# Side-chain changes in a nanobody against a Verrucomicrobiota methyltransferase

A leucine in a surface loop marks the binding site on this target, a methyltransferase domain family protein from Verrucomicrobiota. The loop also carries acidic residues and lies beside an arginine-bearing helix. All structures and outcomes here are computed, and none has been tested in the laboratory.

Target sequence: MNRAYWDGVSKNYRGEVLSVYHHDHLHLVQNRIASAGKSQPAARAADLGCGVGHFTPALAKAFAHVDACDLSSNGVDATRQICSPFPNVTVHQLDLATDLVPFEPVDFALCVNVLIMPSLDERLRAWRAVTNQVASGGTLLLVVPSLESVQMELFRAVDAHIEDGQSCAEAQHHGHTQSATIKELQQGVHQLDGLPTKHYLRAELEDMLPAHEFDIQELLKIDYPAEPQASLAPSWDWLALAKRR

Starting nanobody (VHH) sequence: QVQLVESGGGVVQTGDSLMLSCTVSGHTSNIPATGWFRQTPRKQREFVAAISWETGNSIYGNSVKGRFTVSRDNAKNMVYLRMNSLKPEDTAVYFCAVLKYPGGSPFSPEGYAYWGQGTQVTVSS

A model of the two together, with the target as the first chain:
Amino acid sequence: MNRAYWDGVSKNYRGEVLSVYHHDHLHLVQNRIASAGKSQPAARAADLGCGVGHFTPALAKAFAHVDACDLSSNGVDATRQICSPFPNVTVHQLDLATDLVPFEPVDFALCVNVLIMPSLDERLRAWRAVTNQVASGGTLLLVVPSLESVQMELFRAVDAHIEDGQSCAEAQHHGHTQSATIKELQQGVHQLDGLPTKHYLRAELEDMLPAHEFDIQELLKIDYPAEPQASLAPSWDWLALAKRR
Amino acid sequence: QVQLVESGGGVVQTGDSLMLSCTVSGHTSNIPATGWFRQTPRKQREFVAAISWETGNSIYGNSVKGRFTVSRDNAKNMVYLRMNSLKPEDTAVYFCAVLKYPGGSPFSPEGYAYWGQGTQVTVSS
Repeated sequence: MNRAYWDGVSKNYRGEVLSVYHHDHLHLVQNRIASAGKSQPAARAADLGCGVGHFTPALAKAFAHVDACDLSSNGVDATRQICSPFPNVTVHQLDLATDLVPFEPVDFALCVNVLIMPSLDERLRAWRAVTNQVASGGTLLLVVPSLESVQMELFRAVDAHIEDGQSCAEAQHHGHTQSATIKELQQGVHQLDGLPTKHYLRAELEDMLPAHEFDIQELLKIDYPAEPQASLAPSWDWLALAKRR
Repeated sequence: QVQLVESGGGVVQTGDSLMLSCTVSGHTSNIPATGWFRQTPRKQREFVAAISWETGNSIYGNSVKGRFTVSRDNAKNMVYLRMNSLKPEDTAVYFCAVLKYPGGSPFSPEGYAYWGQGTQVTVSS
């Protein structure tokens, strides 16, 4: 999607339910950033779709230089502020799918909730842009929403409303958001806080990453604990750590 | 098919300016960007500059930043490389090419297709 879509995503990062940074209690992302930086003191990193910059300081501490980019001017401004103590960070406002990227491919790229736009054509262009920013022998740390997780949450919601005494029709209405078209559902696109969002099967990642010449090193869940006040956010995201051949 | 033809090369003195042109013809809808590369004997093609056709944003190789300017005229399907403050080290064959895909890597020659024949620039000391 366009700037309005990504402005909506940027505003939702302040909502703690959608923030990987706030809800990854095991620090799976931050620990992998730190580990990757220890082995290569001259390595360059990128924060592709940095949002408000939650992970950018961790990259700045771990790598010799960090290029952070986002389409949203609000996200770019926030990232510049949080990164003001770090002289090794350059922040760019750019659209990865259409703009010429002003920095060379990096040794380590972070990509959290970027490859989620509902349009297939835009999403495939973004996949190419993200994977092309990783140098040969470099590493991609990718985080995307899980389709399995959102389907499981849907089943739990309907079941909970039936247990509360609702009719099947009432439980289905209350447990399921009905804003997606059949075509969107067939592509794994579900609403996430009012934004149409591509969710991935594990098998999709196992197909897409090797097709872009990446060898998967890890593919695991980022589990989110149940929260009493939580919306219909997924109960886990996929974390993929992959090395470009 | 897209065809690219470079023109404007020649022999100039150190400190001179020169403007190269790249004429783009054929099926030109959906071209993401045009890039300029240069090559000396026994060396790989070096990235010089690139410009997006849609947005006009431009990027430059470190050795030419501040001296060279890339521009476009979409009405004429032309891309230009203005080279100022030329040095003997700028002596090379200059090529233009089309970036294959949106979001492709603009610095690598492998990301480009439809290479022109090249035009020689020689900068005398």

Numbering is sequential along each chain and follows no antibody scheme. Each step changes the binder and is compared with the best design so far.

## 1. Asn57Glu

Asn57, in CDR2, hydrogen-bonds to the backbone of target Leu100. Replacing it with glutamate is disfavored by the calculation. No reliable binding pose emerges, so any explanation is tentative, but a negative charge may sit poorly near target Asp99.

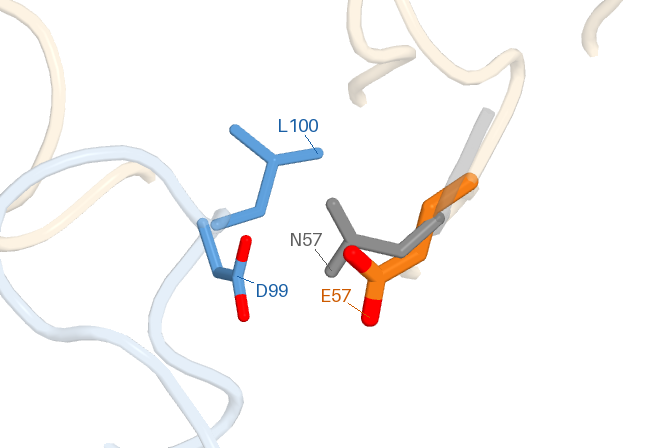
Asn57Glu beside target Asp99 and Leu100, with the old side chain gray, the new one orange and target residues blue. Here and below, any dashes link polar atoms that lie close in one sampled model; the discussion ignores those that don't recur across predictions.

## 2. Asn57Val

Valine takes the place of the same hydrogen-bonding asparagine. The calculation strongly disfavors it, and again cannot place the binder with confidence. A side chain that branches next to the backbone may fit badly here.

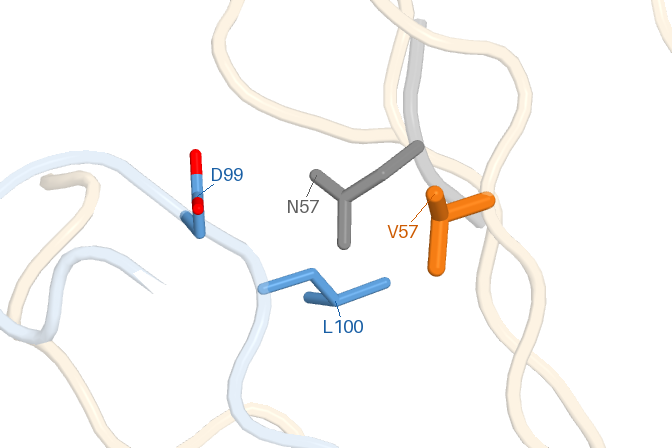
Asn57Val with target Asp99 and Leu100.

## 3. Glu54Asp, Asn57Thr, Ile59Ala and Phe107Leu

Besides Asn57, this step alters Glu54, which grazes target Thr98; Ile59, which rests on target Leu100 and Pro102; and Phe107, which covers target Pro102, Phe103 and Glu104. The combination is strongly disfavored and yields no dependable pose. Shrinking the hydrophobic side chains may remove useful packing, but no single change can be blamed.

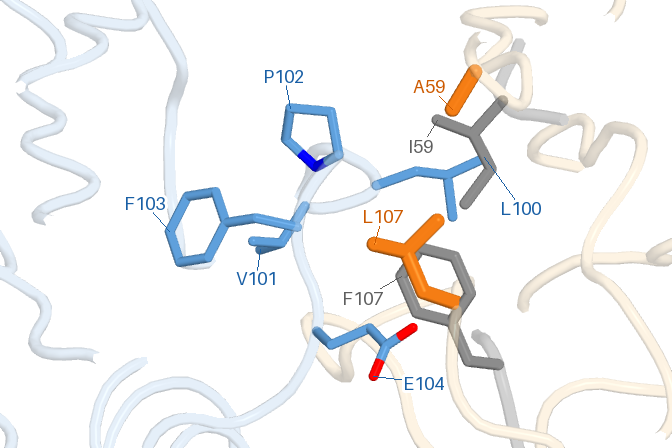
Phe107Leu and Ile59Ala along the target loop from Leu100 to Glu104.

## 4. Thr55Ser

Thr55, in CDR2, makes only glancing contact with target Asp99. Serine is favored by the calculation and is carried forward.

Ser55 hydrogen-bonds to Asp99, while binder Ser52 trades its contact with target Leu100 for a hydrogen bond to the backbone of target Thr98. Binder Ala50 now meets Leu100, and binder Glu54 settles against Thr98. Removing the methyl group probably lets the hydroxyl, and CDR2 with it, seat better.

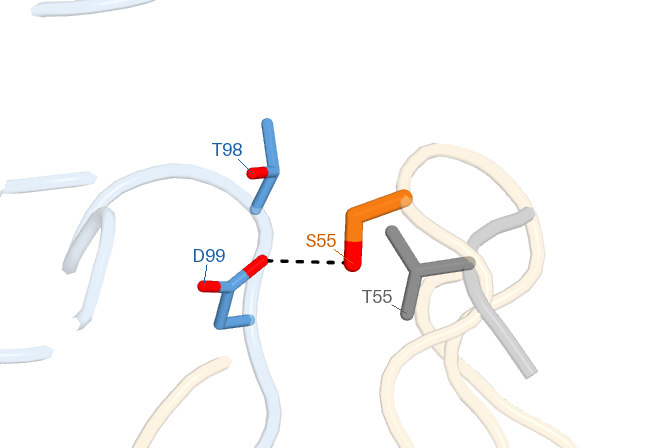
Thr55Ser with target Thr98 and Asp99.

## 5. Asn57Ser

Asn57 now lies against target Asp99 and Leu100, still bonded to the Leu100 backbone. The calculation is indifferent to serine, so asparagine stays. Ser57 packs less against Leu100 but keeps the hydrogen bond and the Asp99 contact, which apparently suffices.

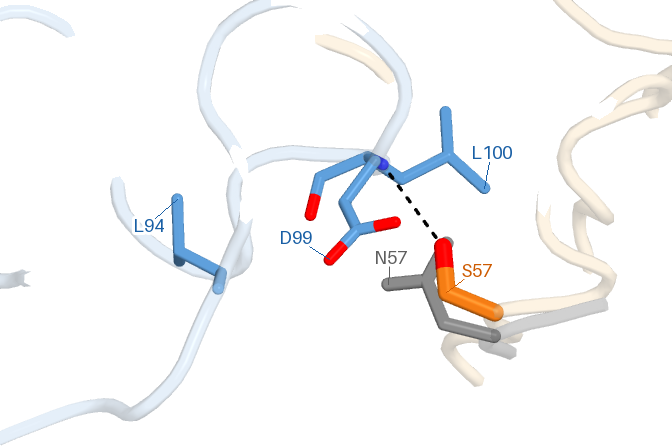
Asn57Ser near target Leu94, Asp99 and Leu100.

## 6. Tyr101Glu

Tyr101, in CDR3, leans on Arg128 of the target helix. The calculation favors glutamate, which joins the best design so far.

Glu101 forms a salt bridge with Arg128, and binder Ser55 gains contact with target Thr98. A complementary charge seems to suit this arginine better than an aromatic ring does.

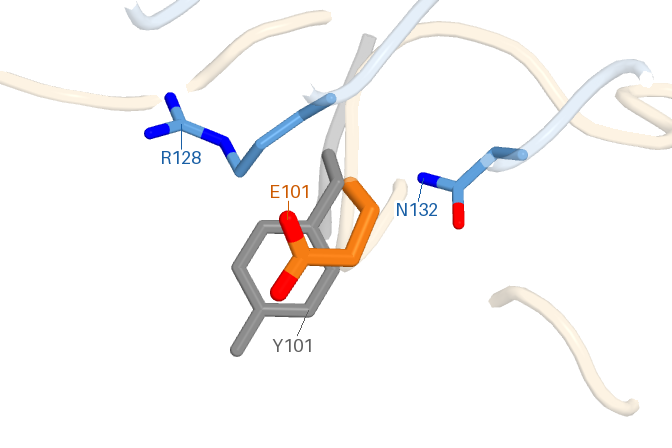
Tyr101Glu with target Arg128 and Asn132.

## 7. Asn57Ser

With Glu101 in place, serine again replaces the asparagine that touches target Asp99 and Leu100. The result is essentially unchanged, and Asn57 remains. Serine preserves the bond to the Leu100 backbone, and a new one from binder Ser55 to the target Thr98 backbone brings no evident advantage.

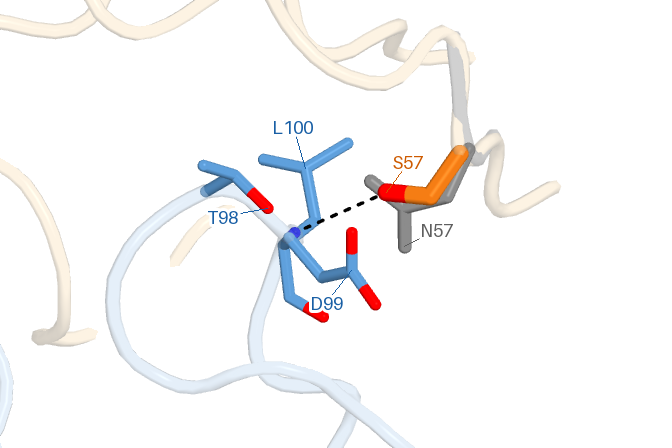
Asn57Ser with target Thr98, Asp99 and Leu100.

## 8. Ile59Leu

In the best design so far, Ile59 touches only target Leu100. Its isomer leucine is favored by the calculation and retained. Leu59 reaches both Leu100 and Pro102 of the target, suggesting that a branch farther from the backbone fits this nonpolar patch better.

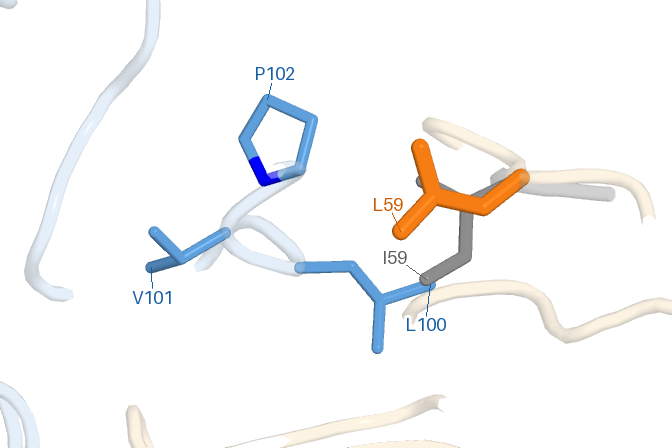
Ile59Leu against target Leu100, Val101 and Pro102.

## 9. Asn57Lys

Asn57 contacts target Asp99 and bonds to the target Leu100 backbone. Lysine in its place is strongly disfavored.

Lys57 forms a salt bridge with Asp99 but loses the backbone bond. In CDR3, binder Pro102 gains contact with target Arg125, and a backbone hydrogen bond to target Gln133 passes from binder Gly104 to Gly103. These contacts do not clearly explain so large a setback, though the cost of confining a long, charged side chain may outweigh the salt bridge.

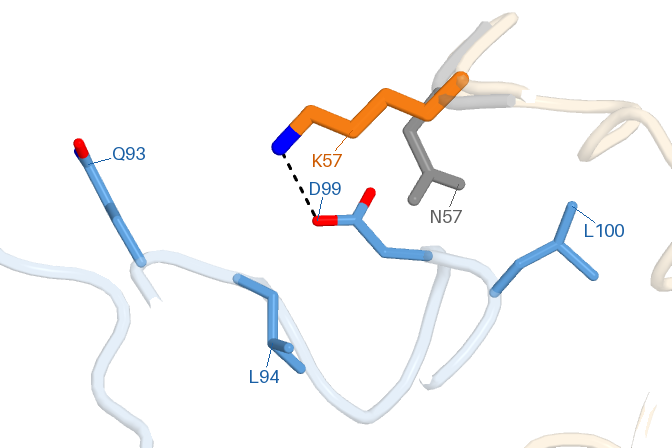
Asn57Lys among target Gln93, Leu94, Asp99 and Leu100.

## 10. Thr28Ile, Pro32Phe, Glu54Phe and Ser105Arg

Thr28 and Pro32, in CDR1, have no persistent contact with the target. Glu54 lies against target Thr98, and Ser105 hydrogen-bonds to target Glu104. The calculation favors the set, and all four changes are carried forward.

Phe32 covers target Thr98 and Asp99, and Phe54 spans target Thr98 and Arg125. Arg105 forms a salt bridge with target Glu104 and rests on target Pro105, while Ile28 makes no lasting contact. Binder Pro102 gains contact with Arg125, and binder Ala50 leaves target Leu100. Wider aromatic coverage and the charge pair may both help, but their shares cannot be separated.

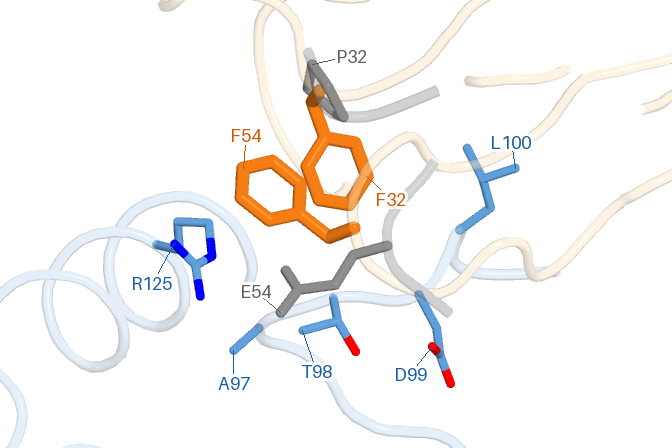
Glu54Phe and Pro32Phe around target Thr98, Asp99 and Arg125.

## 11. Asn57Phe

Phenylalanine replaces the asparagine that touches target Asp99 and bonds to the target Leu100 backbone. The change is neither favored nor disfavored, and is not kept.

Phe57 lies against Asp99 and Leu100 without the hydrogen bond, and binder Phe32 adds contacts with target Leu100 and Arg125. Packing may compensate for the bond, which is evidently dispensable in this design.

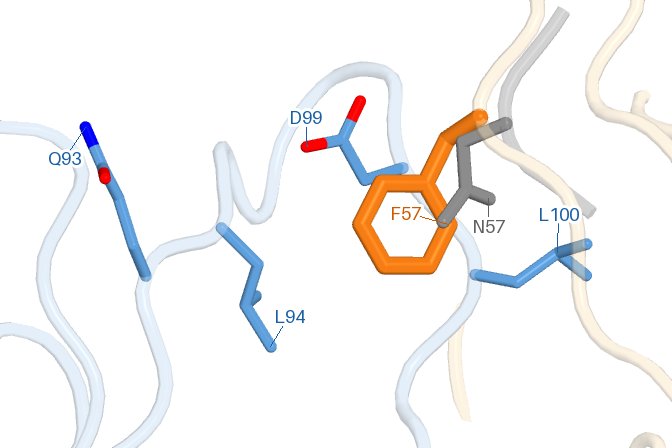
Asn57Phe near target Gln93, Leu94, Asp99 and Leu100.

## 12. Asn57Ser

Serine is now tried alongside the new phenylalanines, with Asn57 still engaging target Asp99 and the Leu100 backbone. The calculation finds little difference, so asparagine stays. Ser57 reproduces both interactions, which probably explains the tie, although binder Ala33 loses touch with Leu100.

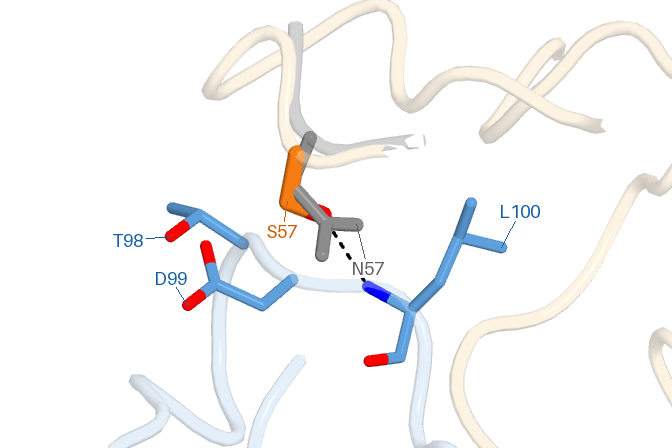
Asn57Ser beside target Thr98, Asp99 and Leu100.

## 13. Ser52Arg

Ser52 hydrogen-bonds to the backbone of target Thr98. Arginine here is strongly disfavored by the calculation.

Arg52 maintains that bond and reaches target Leu100. However, binder Phe54 loses target Thr98 and Arg125, and binder Phe32 loses target Asp99. The long side chain appears to crowd its aromatic neighbors out of position.

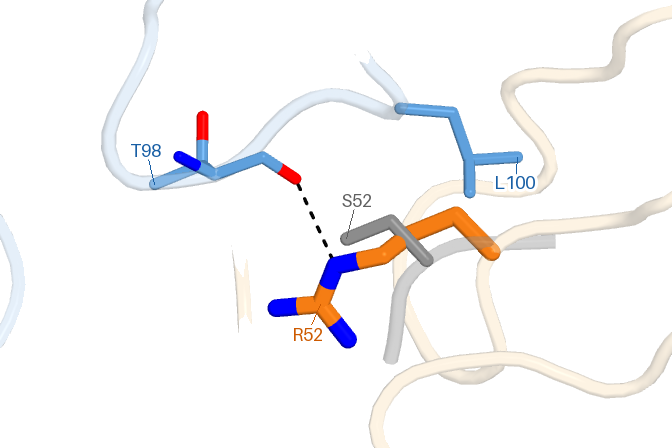
Ser52Arg with target Thr98 and Leu100.

## 14. Ala33Gly

The methyl group of Ala33, in CDR1, touches target Leu100. Removing it leaves the outcome about level, and alanine is retained. Gly33 has no stable contact, but binder Phe32 now meets Leu100 and may make up the loss.

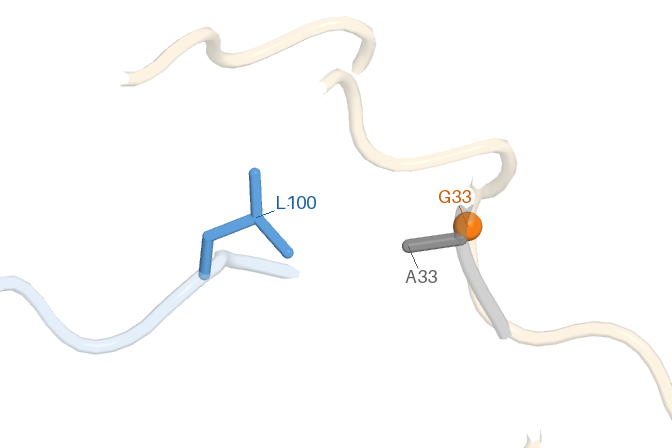
Ala33Gly next to target Leu100.

## 15. Pro102Val

The binder's Pro102 nestles against target Arg125, Arg128 and Ala129, and its backbone hydrogen-bonds to target Asn132. The calculation disfavors valine.

Val102 keeps the arginine contacts and that bond, but exchanges Ala129 for target Ala97. Binder Phe32, Ser52 and Pro106 gain contact with target Leu100, while binder Gly104 loses its backbone bond to target Gln133. Proline's rigid ring probably holds CDR3 in a shape that suits the helix.

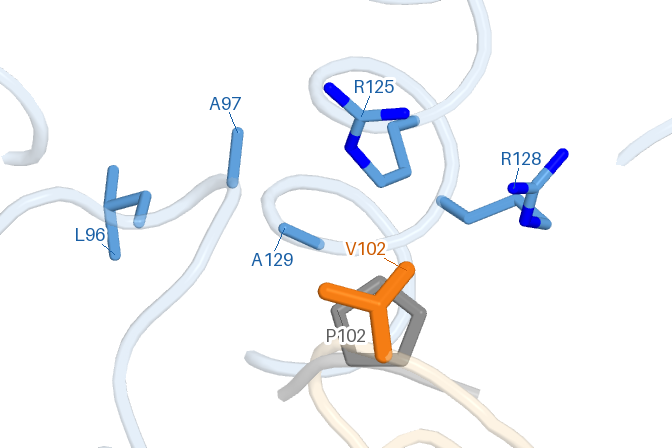
Binder Pro102Val with target Ala97, Arg125, Arg128 and Ala129.

## 16. Ser58Asp

Ser58, in CDR2, has no regular partner on the target. Aspartate is neutral in the calculation and is not adopted. Asp58 only brushes target Leu100, consistent with a peripheral position.

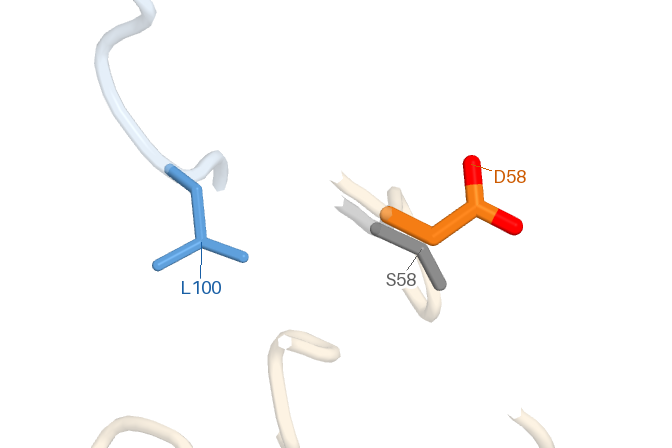
Ser58Asp near target Leu100.

## 17. Phe32Asp

Phe32 lies across target Thr98 and Asp99. Exchanging it for aspartate is disfavored by the calculation.

Asp32 gives up both contacts and merely skims target Arg125, and the bond to target Gln133 shifts from binder Gly104 to Gly103. Lost packing, or a negative charge near Asp99, could be responsible. This supports a role for Phe32 without showing how much of the gain in step 10 it provides.

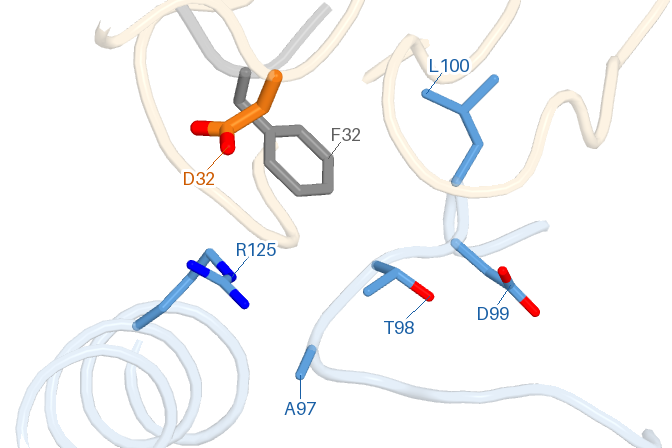
Phe32Asp with target Thr98, Asp99 and Arg125.

## The resulting design

The best design overall comes from step 10 and carries Thr28Ile, Pro32Phe, Glu54Phe, Thr55Ser, Ile59Leu, Tyr101Glu and Ser105Arg. The calculation strongly favors it over the starting nanobody and predicts its interface with confidence.

Final sequence: QVQLVESGGGVVQTGDSLMLSCTVSGHISNIFATGWFRQTPRKQREFVAAISWFSGNSLYGNSVKGRFTVSRDNAKNMVYLRMNSLKPEDTAVYFCAVLKEPGGRPFSPEGYAYWGQGTQVTVSS

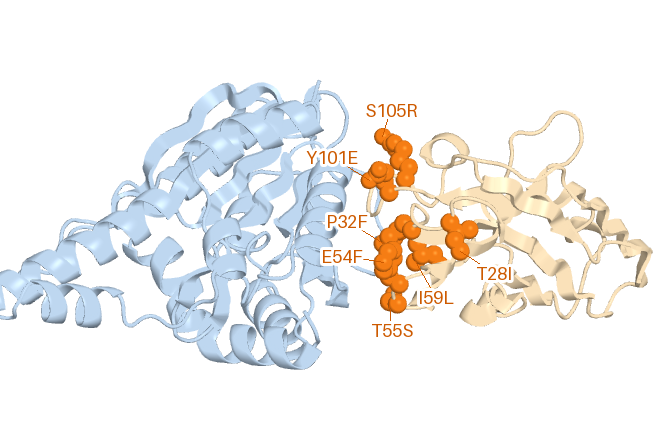
The final complex, with the target pale blue, the binder pale orange and side chains that differ from the start as orange spheres.

## What the target wants from a binder

Along the target loop, the predictions favor small polar side chains beside hydrophobic ones. Serines at binder positions 52 and 55 hydrogen-bond to target Thr98 and Asp99. Leu59 covers target Leu100 and Pro102, with Phe107 also meeting that proline. Binder Phe32 and Phe54 lie over Thr98, although Phe54 is introduced only as part of a group.

At the helix, the predictions favor glutamate at binder position 101, opposite target Arg128, and proline at 102, with the CDR3 backbone bonding to target Asn132 and Gln133. Binder Arg105 pairs with target Glu104, but its separate value is untested.

Binder position 57 accepts asparagine, serine or, in the one design tried, phenylalanine, while 33 and 58 tolerate the small changes made there. The predictions argue against glutamate, lysine or valine at 57, arginine at 52, aspartate at 32 and valine at 102. A new salt bridge is no guarantee of improvement, particularly where it displaces an existing interaction.